A binder to this Nudix/MutT family protein from Chlorobiaceae had to satisfy mixed chemistry: an exposed tryptophan with hydrophobic neighbours, a cluster of carboxylates beside it, and a stretch rich in arginine and lysine.

Target sequence: MANGTVKIAEQSGVLPIAGDKIVLITARGSGRWIIPKGYIEKGMSPAESAAKEAWEEAGIVGSVRHEEIGTYSYRRPSGIFSVRIYPLEVESLLEQWDEMHVRQRRLVTPSEAIEMICLKELRSLITDYLIKRFDF

Starting binder, an 80-residue minibinder: EDNPDFGRMTLAQFKAWLARRRDRMNAAQMYALFYLMHAAGASRAALLYLLKVYRRARRRRRARNGGRDDGSDDLEEEEQ

The predicted pose of the binder on its target:
């Protein structure tokens, strides 16, 4: 269980922006509100790999931007995960998607998103970006 | 026909087209195909079919490997 081996896993994710709203999803285990993210797919850029995760996890079709917002870390028994975050402009939200049965998806205001995200480092990065983007 | 007119295909035509190609496609290629079809105005039925094929392929890999082969990590298990 807690074997103590620390590994750093490289992931990427997106902050999905649909007009004036943000798309968040629940983590499968904890049910906490997070951004779509996953391991960087071999042969894909981090930004495109993050867009693929958004498609799988949140049913998002959109245009990812390659200008990174920032990076945050989180910890699991298996090791430490480092997540590079890219903004994604949502073009369509699918009504049926790969992980719809194991995750909730929600459109929220920028202020709601900031309140819903529990992980401090992620919240801080998202807050800074959203304030600049939406000037609130 | 490498890039058919997905906007004009019936579901049956798409199923036949995909059946000839799916065994050679990895996850990234299926993802890219979805975006192409979506941009080309493919029917909702064809898009949902591709998603169904993608999900089955992921389930088989997980079952065969006895674990998660995972683009969908879990993710947020914040532990102290």
């Amino acid at each position: 269980m807690a074997n103590g081996t620390v590994k750093i896993a490289e992931q990427s994710g997106v902050l999905p922006i649909a007009g004036d709203k943000i798309v968040l999803i629940t983590a499968r285990g904890s049910g906490r509100w997070i951004i779509p993210k996953g391991y960087i797919e071999k042969g894909m850029s981090p930004a495109e790999s993050a867009a693929k995760e958004a498609w799988e996890e949140a049913g998002i079709v959109g245009s990812v931007r390659h200008e990174e917002i920032g990076t945050y870390s989180y910890r699991r028994p298996s090791g430490i995960f480092s997540v590079r975050i890219y903004p994604l402009e949502v073009e369509s939200l699918l009504e049926q998607w790969d992980e719809m049965h194991v995750r909730q998806r929600r459109l929220v205001t920028p202020s709601e998103a900031i309140e819903m995200i529990c992980l401090k480092e992620l919240r801080s990065l998202i807050t800074d970006y959203l304030i600049k983007r939406f000037d609130f | 026909e490498d890039n058919p007119d997905f906007g004009r295909m019936t579901l049956a035509q798409f199923k036949a087209w995909l059946a000839r190609r799916r065994d050679r496609m990895n996850a990234a290629q299926m993802y890219a195909l979805f975006y192409l079809m979506h941009a080309a105005g493919a029917s909702r039925a064809a898009l949902l079919y591709l998603l169904k094929v993608y999900r089955r392929a992921r389930r088989r890999r997980r079952a065969r490997n006895g674990g998660r082969d995972d683009g969908s990590d879990d993710l947020e298990e914040e532990e102290q």

All structures and outcomes here were computed, and none was measured in an assay.

At the start, binder Tyr31 and Phe34 on helix 2 and Leu51 and Tyr54 on helix 3 surrounded target Trp55. Binder Arg55 and Arg58 met the target's carboxylates, while an acidic tail reached toward its basic stretch. Each step altered the parent, meaning the best design up to that point.

## Step 1: R68K and E77D

For R68K with E77D, both in the tail, predicted binding was steady. Binder Arg68 had sat near the like charge of target Arg28, and Glu77 had grazed target Arg75. Neither replacement held a lasting contact, and the parent stayed.

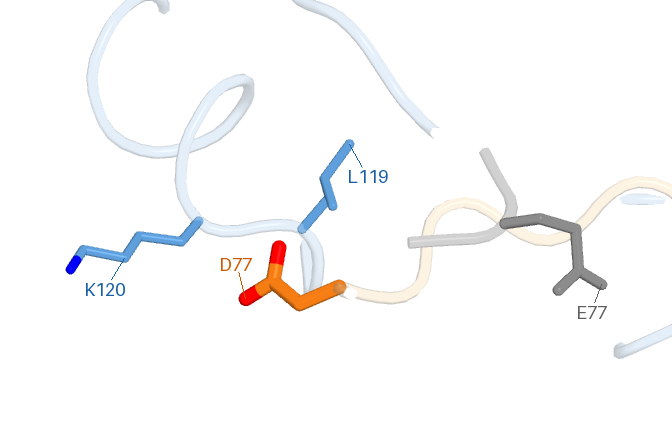
E77D near target Leu119 and Lys120, with the old binder overlaid on the new pose (old side chain gray, new orange, target blue). Throughout, dashed lines are the polar contacts of just the one model drawn; some don't hold up in repeat predictions, and the text doesn't count them.

## Step 2: E76D

Applied to the parent, E76D was binding-neutral in the model and was dropped. Shortening this tail acid moved its contact from target Tyr74 to Arg75, while binder Glu78 left target Leu119.

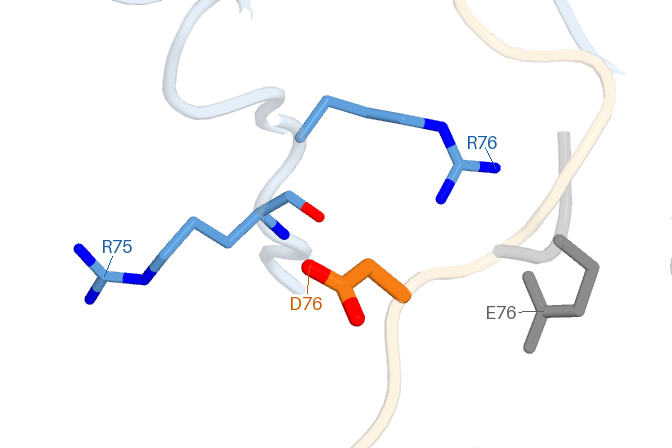
E76D beside target Arg75 and Arg76, with the old binder overlaid on the new pose.

## Step 3: L51Y and D70L

Predicted binding after L51Y and D70L was far worse than the parent's. Binder Leu51 had rested against target Trp55 and Trp97, whereas Asp70 in the tail only brushed target Tyr39. A bulky, polar tyrosine may have crowded the tryptophans, but this rejected pair gave no reliable pose, and neither substitution was tested alone.

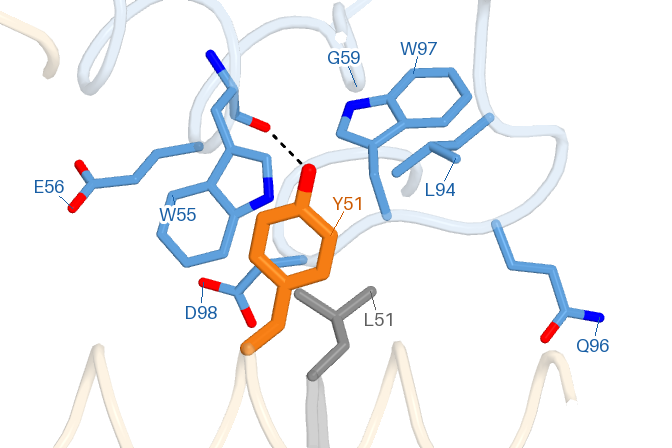
L51Y among target Trp55, Leu94, Gln96 and Trp97.

## Step 4: Y31D and D73K

The Y31D and D73K variant was predicted to engage the target far less strongly than the parent, and was discarded. It could not be placed with confidence. Binder Tyr31 had covered target Met44, Ala51, Lys52 and Trp55, while Asp73 in the tail had barely reached target Lys37 and Arg103. A small carboxylate on a largely nonpolar patch was the likelier problem, although the new lysine could also have been repelled.

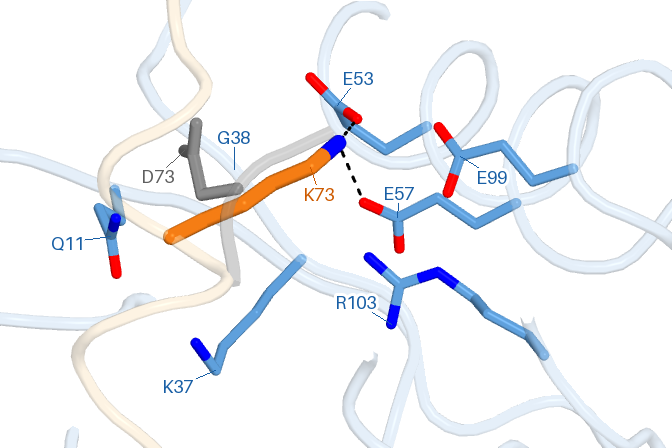
D73K with target Lys37, Glu57, Glu99 and Arg103.

## Step 5: L75D

For L75D, the computed call was that binding went up. Binder Leu75 had only skimmed target Arg76; the aspartate hydrogen-bonded to target Ser30 and formed a salt bridge with target Arg32. Binder Asp73 also paired with target Arg76. An acid apparently suited these basic surroundings better than a hydrocarbon, and L75D was carried forward.

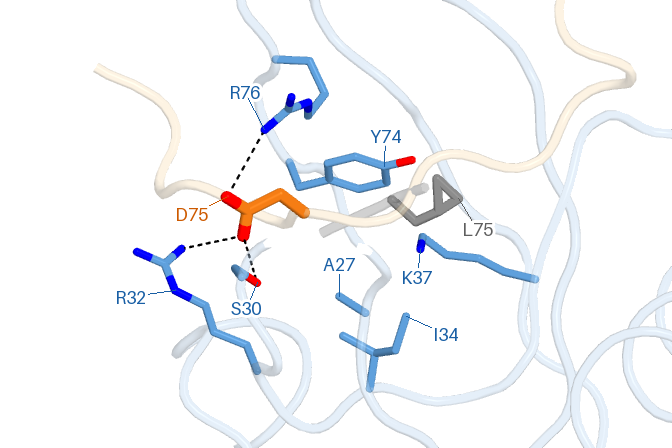
L75D with target Ser30, Arg32 and Arg76.

## Step 6: Y31Q

With Y31Q, predicted binding was lower, so tyrosine stayed. Glutamine still reached target Lys52 and Trp55 but lost Met44 and Ala51, and binder Ala28 also left target Met44. A flexible polar chain seemed a poor replacement for the broad face of a ring.

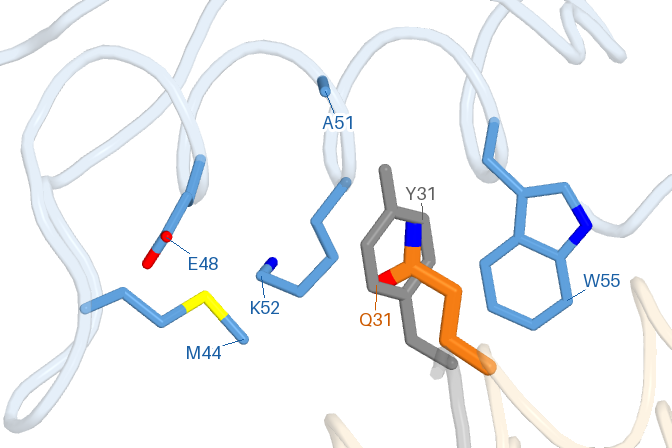
Y31Q against target Met44, Ala51, Lys52 and Trp55.

## Step 7: E77L

Introduced into the parent, E77L was neutral for modelled binding and was not kept. Binder Glu77 had made a backbone hydrogen bond with target Arg75 and a salt bridge with target Arg76, whereas leucine made only glancing contacts. The contacts did not explain why these losses were tolerated.

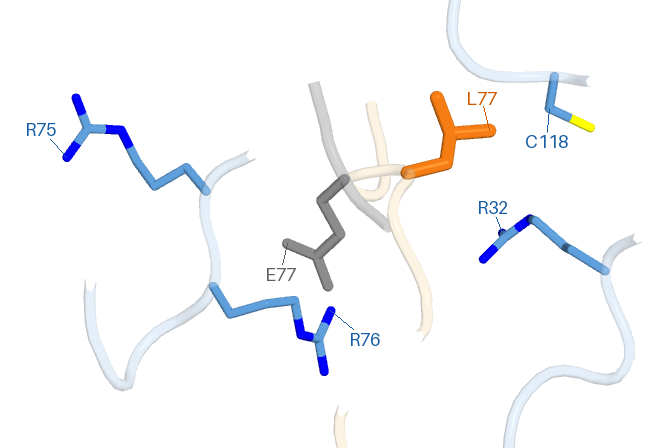
E77L near target Arg32, Arg75 and Arg76.

## Step 8: G71Y and D74T

Expected binding after G71Y and D74T was on par with that of the parent, which stayed. Binder Tyr71 brushed target Arg28, where glycine had had no stable partner. Binder Thr74 gave up the aspartate's salt bridge to target Arg103 and met target Gly29 and Arg76 instead. The pose shifted, suggesting an exchange of comparable arrangements.

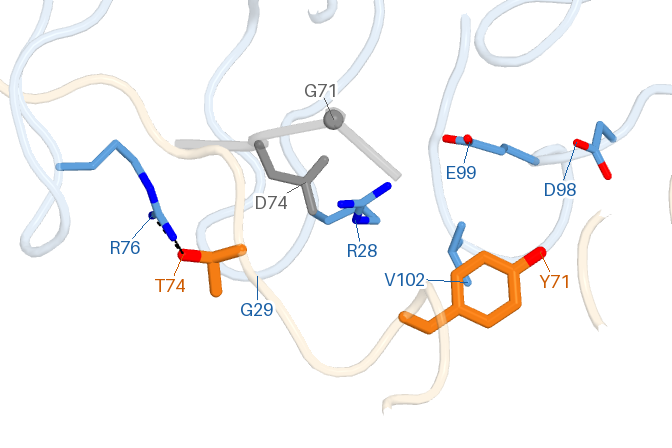
D74T and G71Y near target Arg28, Gly29 and Arg76, with the old binder overlaid on the new pose.

## Step 9: A32R

The A32R variant engaged the target more strongly than the parent in the model. Binder Ala32, on helix 2, had made no lasting contact; arginine was long enough to form a salt bridge with target Glu48. That pairing apparently outweighed polar contacts lost elsewhere, and A32R joined the parent.

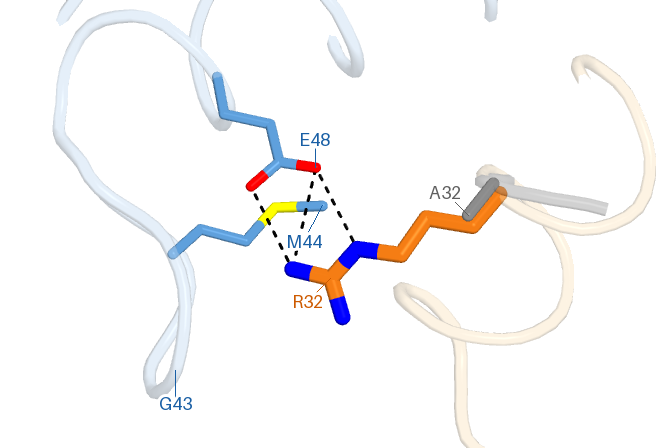
A32R with target Gly43, Met44 and Glu48.

## Step 10: R32A and D75E

The prediction for R32A with D75E was that binding went down, and both were dropped. The reversion removed the bridge to target Glu48, a probable cost given step 9. In the tail, binder Asp75 had by now paired with target Arg103, whereas the longer glutamate lay against target Ser30 and Arg76; its share of the loss was unresolved.

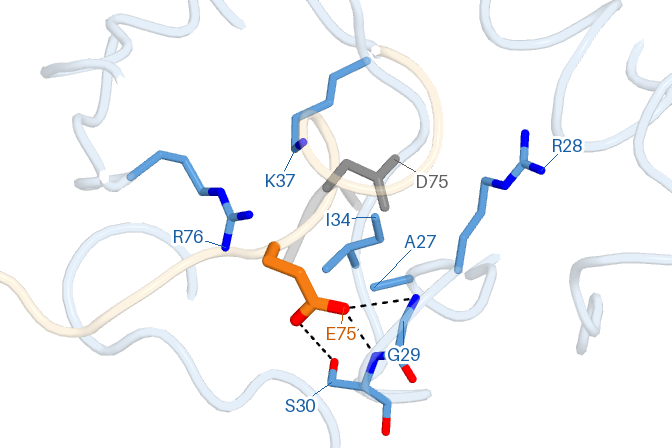
D75E among target Arg28, Ser30, Lys37 and Arg76.

## Step 11: E78M

For E78M, computed binding held steady, and the parent stayed. Methionine still lay against target Arg75 but lacked the glutamate's backbone hydrogen bond there and its salt bridge to target Arg76. New tail contacts, including binder Asp75 with target Arg32, may have compensated.

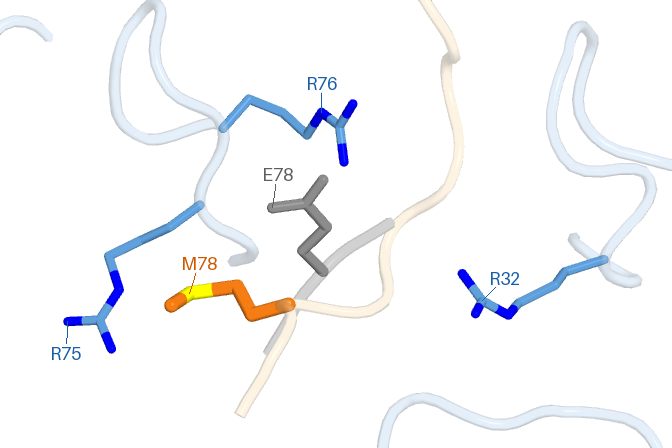
E78M beside target Arg32, Arg75 and Arg76.

## Step 12: R44Q and E76D

Applied together, R44Q and E76D were predicted to be binding-neutral and were not retained. On helix 3, glutamine lost binder Arg44's salt bridge to target Glu95, while binder Asp76 gained hydrogen bonds to target Ser30. The effects may have been small or may have cancelled.

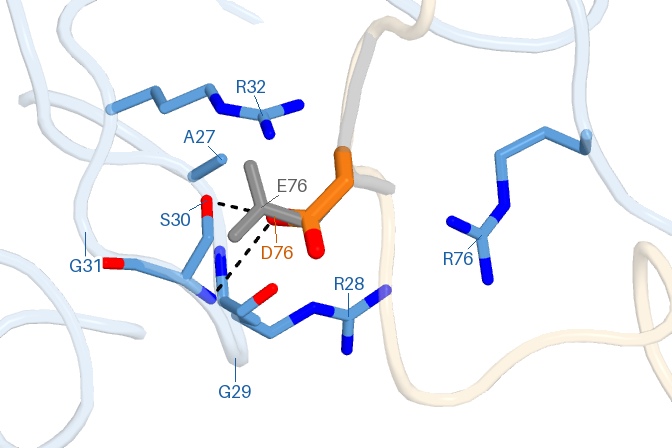
E76D with target Ser30, Arg32 and Arg76.

## Step 13: Y35M and L36R

Modelled binding after Y35M and L36R, both on helix 2, was better than the parent's. Binder Tyr35 had touched target Val61 and hydrogen-bonded to the backbone of target Gly62. Methionine gave up that bond but fitted against both Trp55 and Val61 of the target, plausibly helped by its flexible, nonpolar chain. Binder position 36 had no stable contact before or after, yet its contribution could not be excluded. Both substitutions were carried forward.

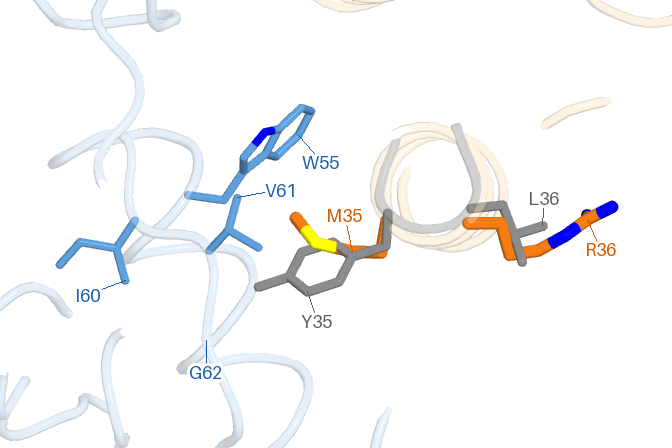
Y35M and L36R with target Trp55, Val61 and Gly62.

## Step 14: Y31F and R44Y

The Y31F and R44Y variant was expected to engage the target as strongly as the parent, which stayed. Binder Phe31 preserved the packing on target Met44, Ala51, Lys52 and Trp55. Alongside steps 4 and 6, this suggested that the ring mattered more than its hydroxyl. Binder position 44 only grazed target Glu95 and Gln96 with either residue.

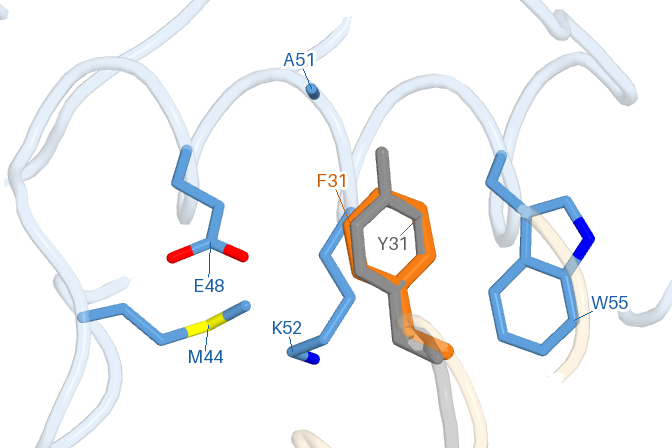
Y31F against target Met44, Ala51, Lys52 and Trp55.

## Step 15: A27L and E76D

For A27L with E76D, the computed call was that binding rose, and both were kept. Binder Leu27 on helix 2 scarcely reached target Glu41. Binder Glu76 had lain among target Ile34, Lys37, Tyr72, Tyr74 and Leu119; aspartate instead hydrogen-bonded to target Ser30 and paired with target Arg32 as the tail rearranged. Since E76D had brought no gain in steps 2 and 12, the benefit may have depended on this parent or on the leucine.

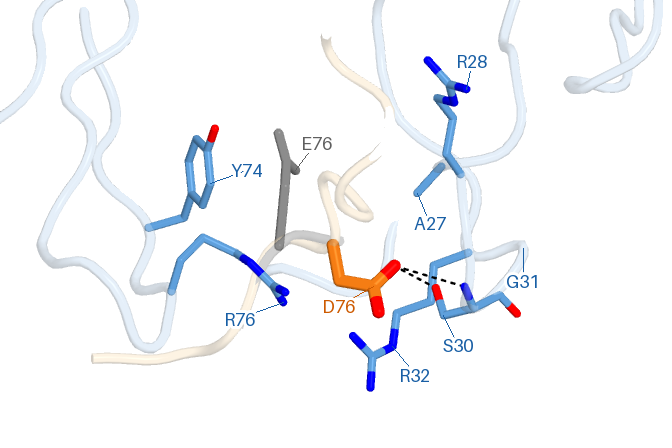
E76D among target Ser30, Arg32, Tyr74 and Arg76.

## Step 16: R44H

With R44H, predicted binding was unchanged, and arginine stayed. Histidine lost the salt bridge to target Glu95 and found no other partner. As the glutamine and tyrosine variants had suggested, that bridge appeared dispensable.

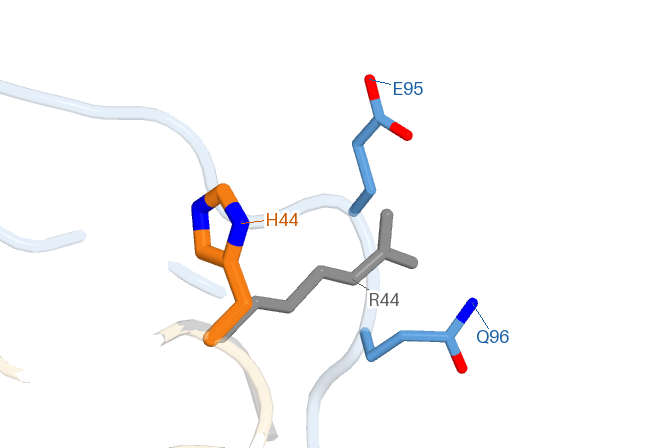
R44H near target Glu95 and Gln96.

## Step 17: A28G

Made in the parent, A28G was binding-neutral by prediction and was not adopted. Without its methyl group, this helix 2 position only skimmed target Met44 and Glu41, so the alanine's packing on Met44 probably contributed little.

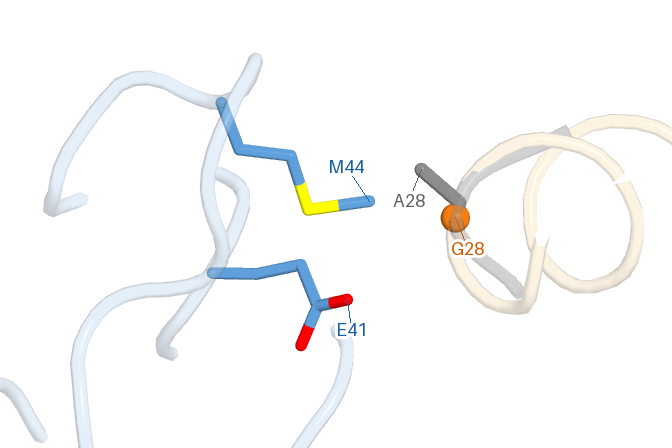
A28G near target Glu41 and Met44.

## The resulting design

The best design was the step 15 variant, carrying A27L, A32R, Y35M, L36R, L75D and E76D. Its predicted binding was far better than the starting binder's, and its interface was modelled with confidence.

Final sequence: EDNPDFGRMTLAQFKAWLARRRDRMNLAQMYRLFMRMHAAGASRAALLYLLKVYRRARRRRRARNGGRDDGSDDDDEEEQ

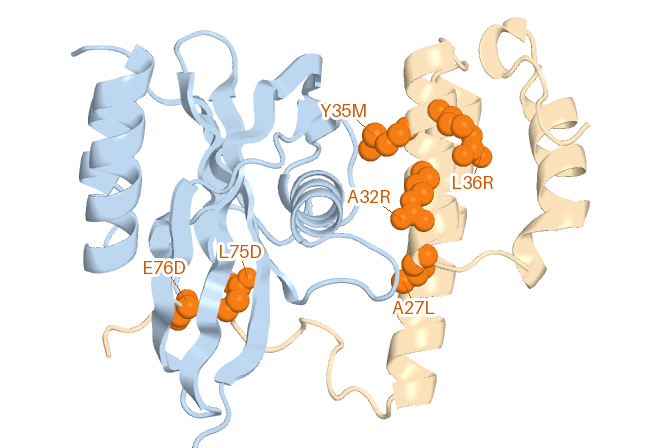
The whole final complex, with the target pale blue, the binder pale orange and side chains that differ from the start as orange spheres.

The predictions favored a nonpolar core around target Trp55: an aromatic ring at binder position 31, methionine at 35 (tested only with Arg36) and leucine at 51. Binder Phe34 and Tyr54 completed this core, and Arg55 and Arg58 met the target's Glu56, Asp98 and Glu99 cluster, though those binder positions were never varied. At the edge, arginine at binder position 32 was favored opposite target Glu48, while positions 28 and 44 tolerated the changes tried.

In the tail, the predictions favored aspartate at 75, facing the target's basic residues, and aspartate at 76 only in the design that also gained Leu27. Tail partners changed often, so individual salt bridges there deserved limited trust. The changes to avoid were a nonaromatic polar residue at binder position 31 and, on the evidence of paired substitutions, tyrosine at 51 with leucine at 70, or aspartate at 31 with lysine at 73.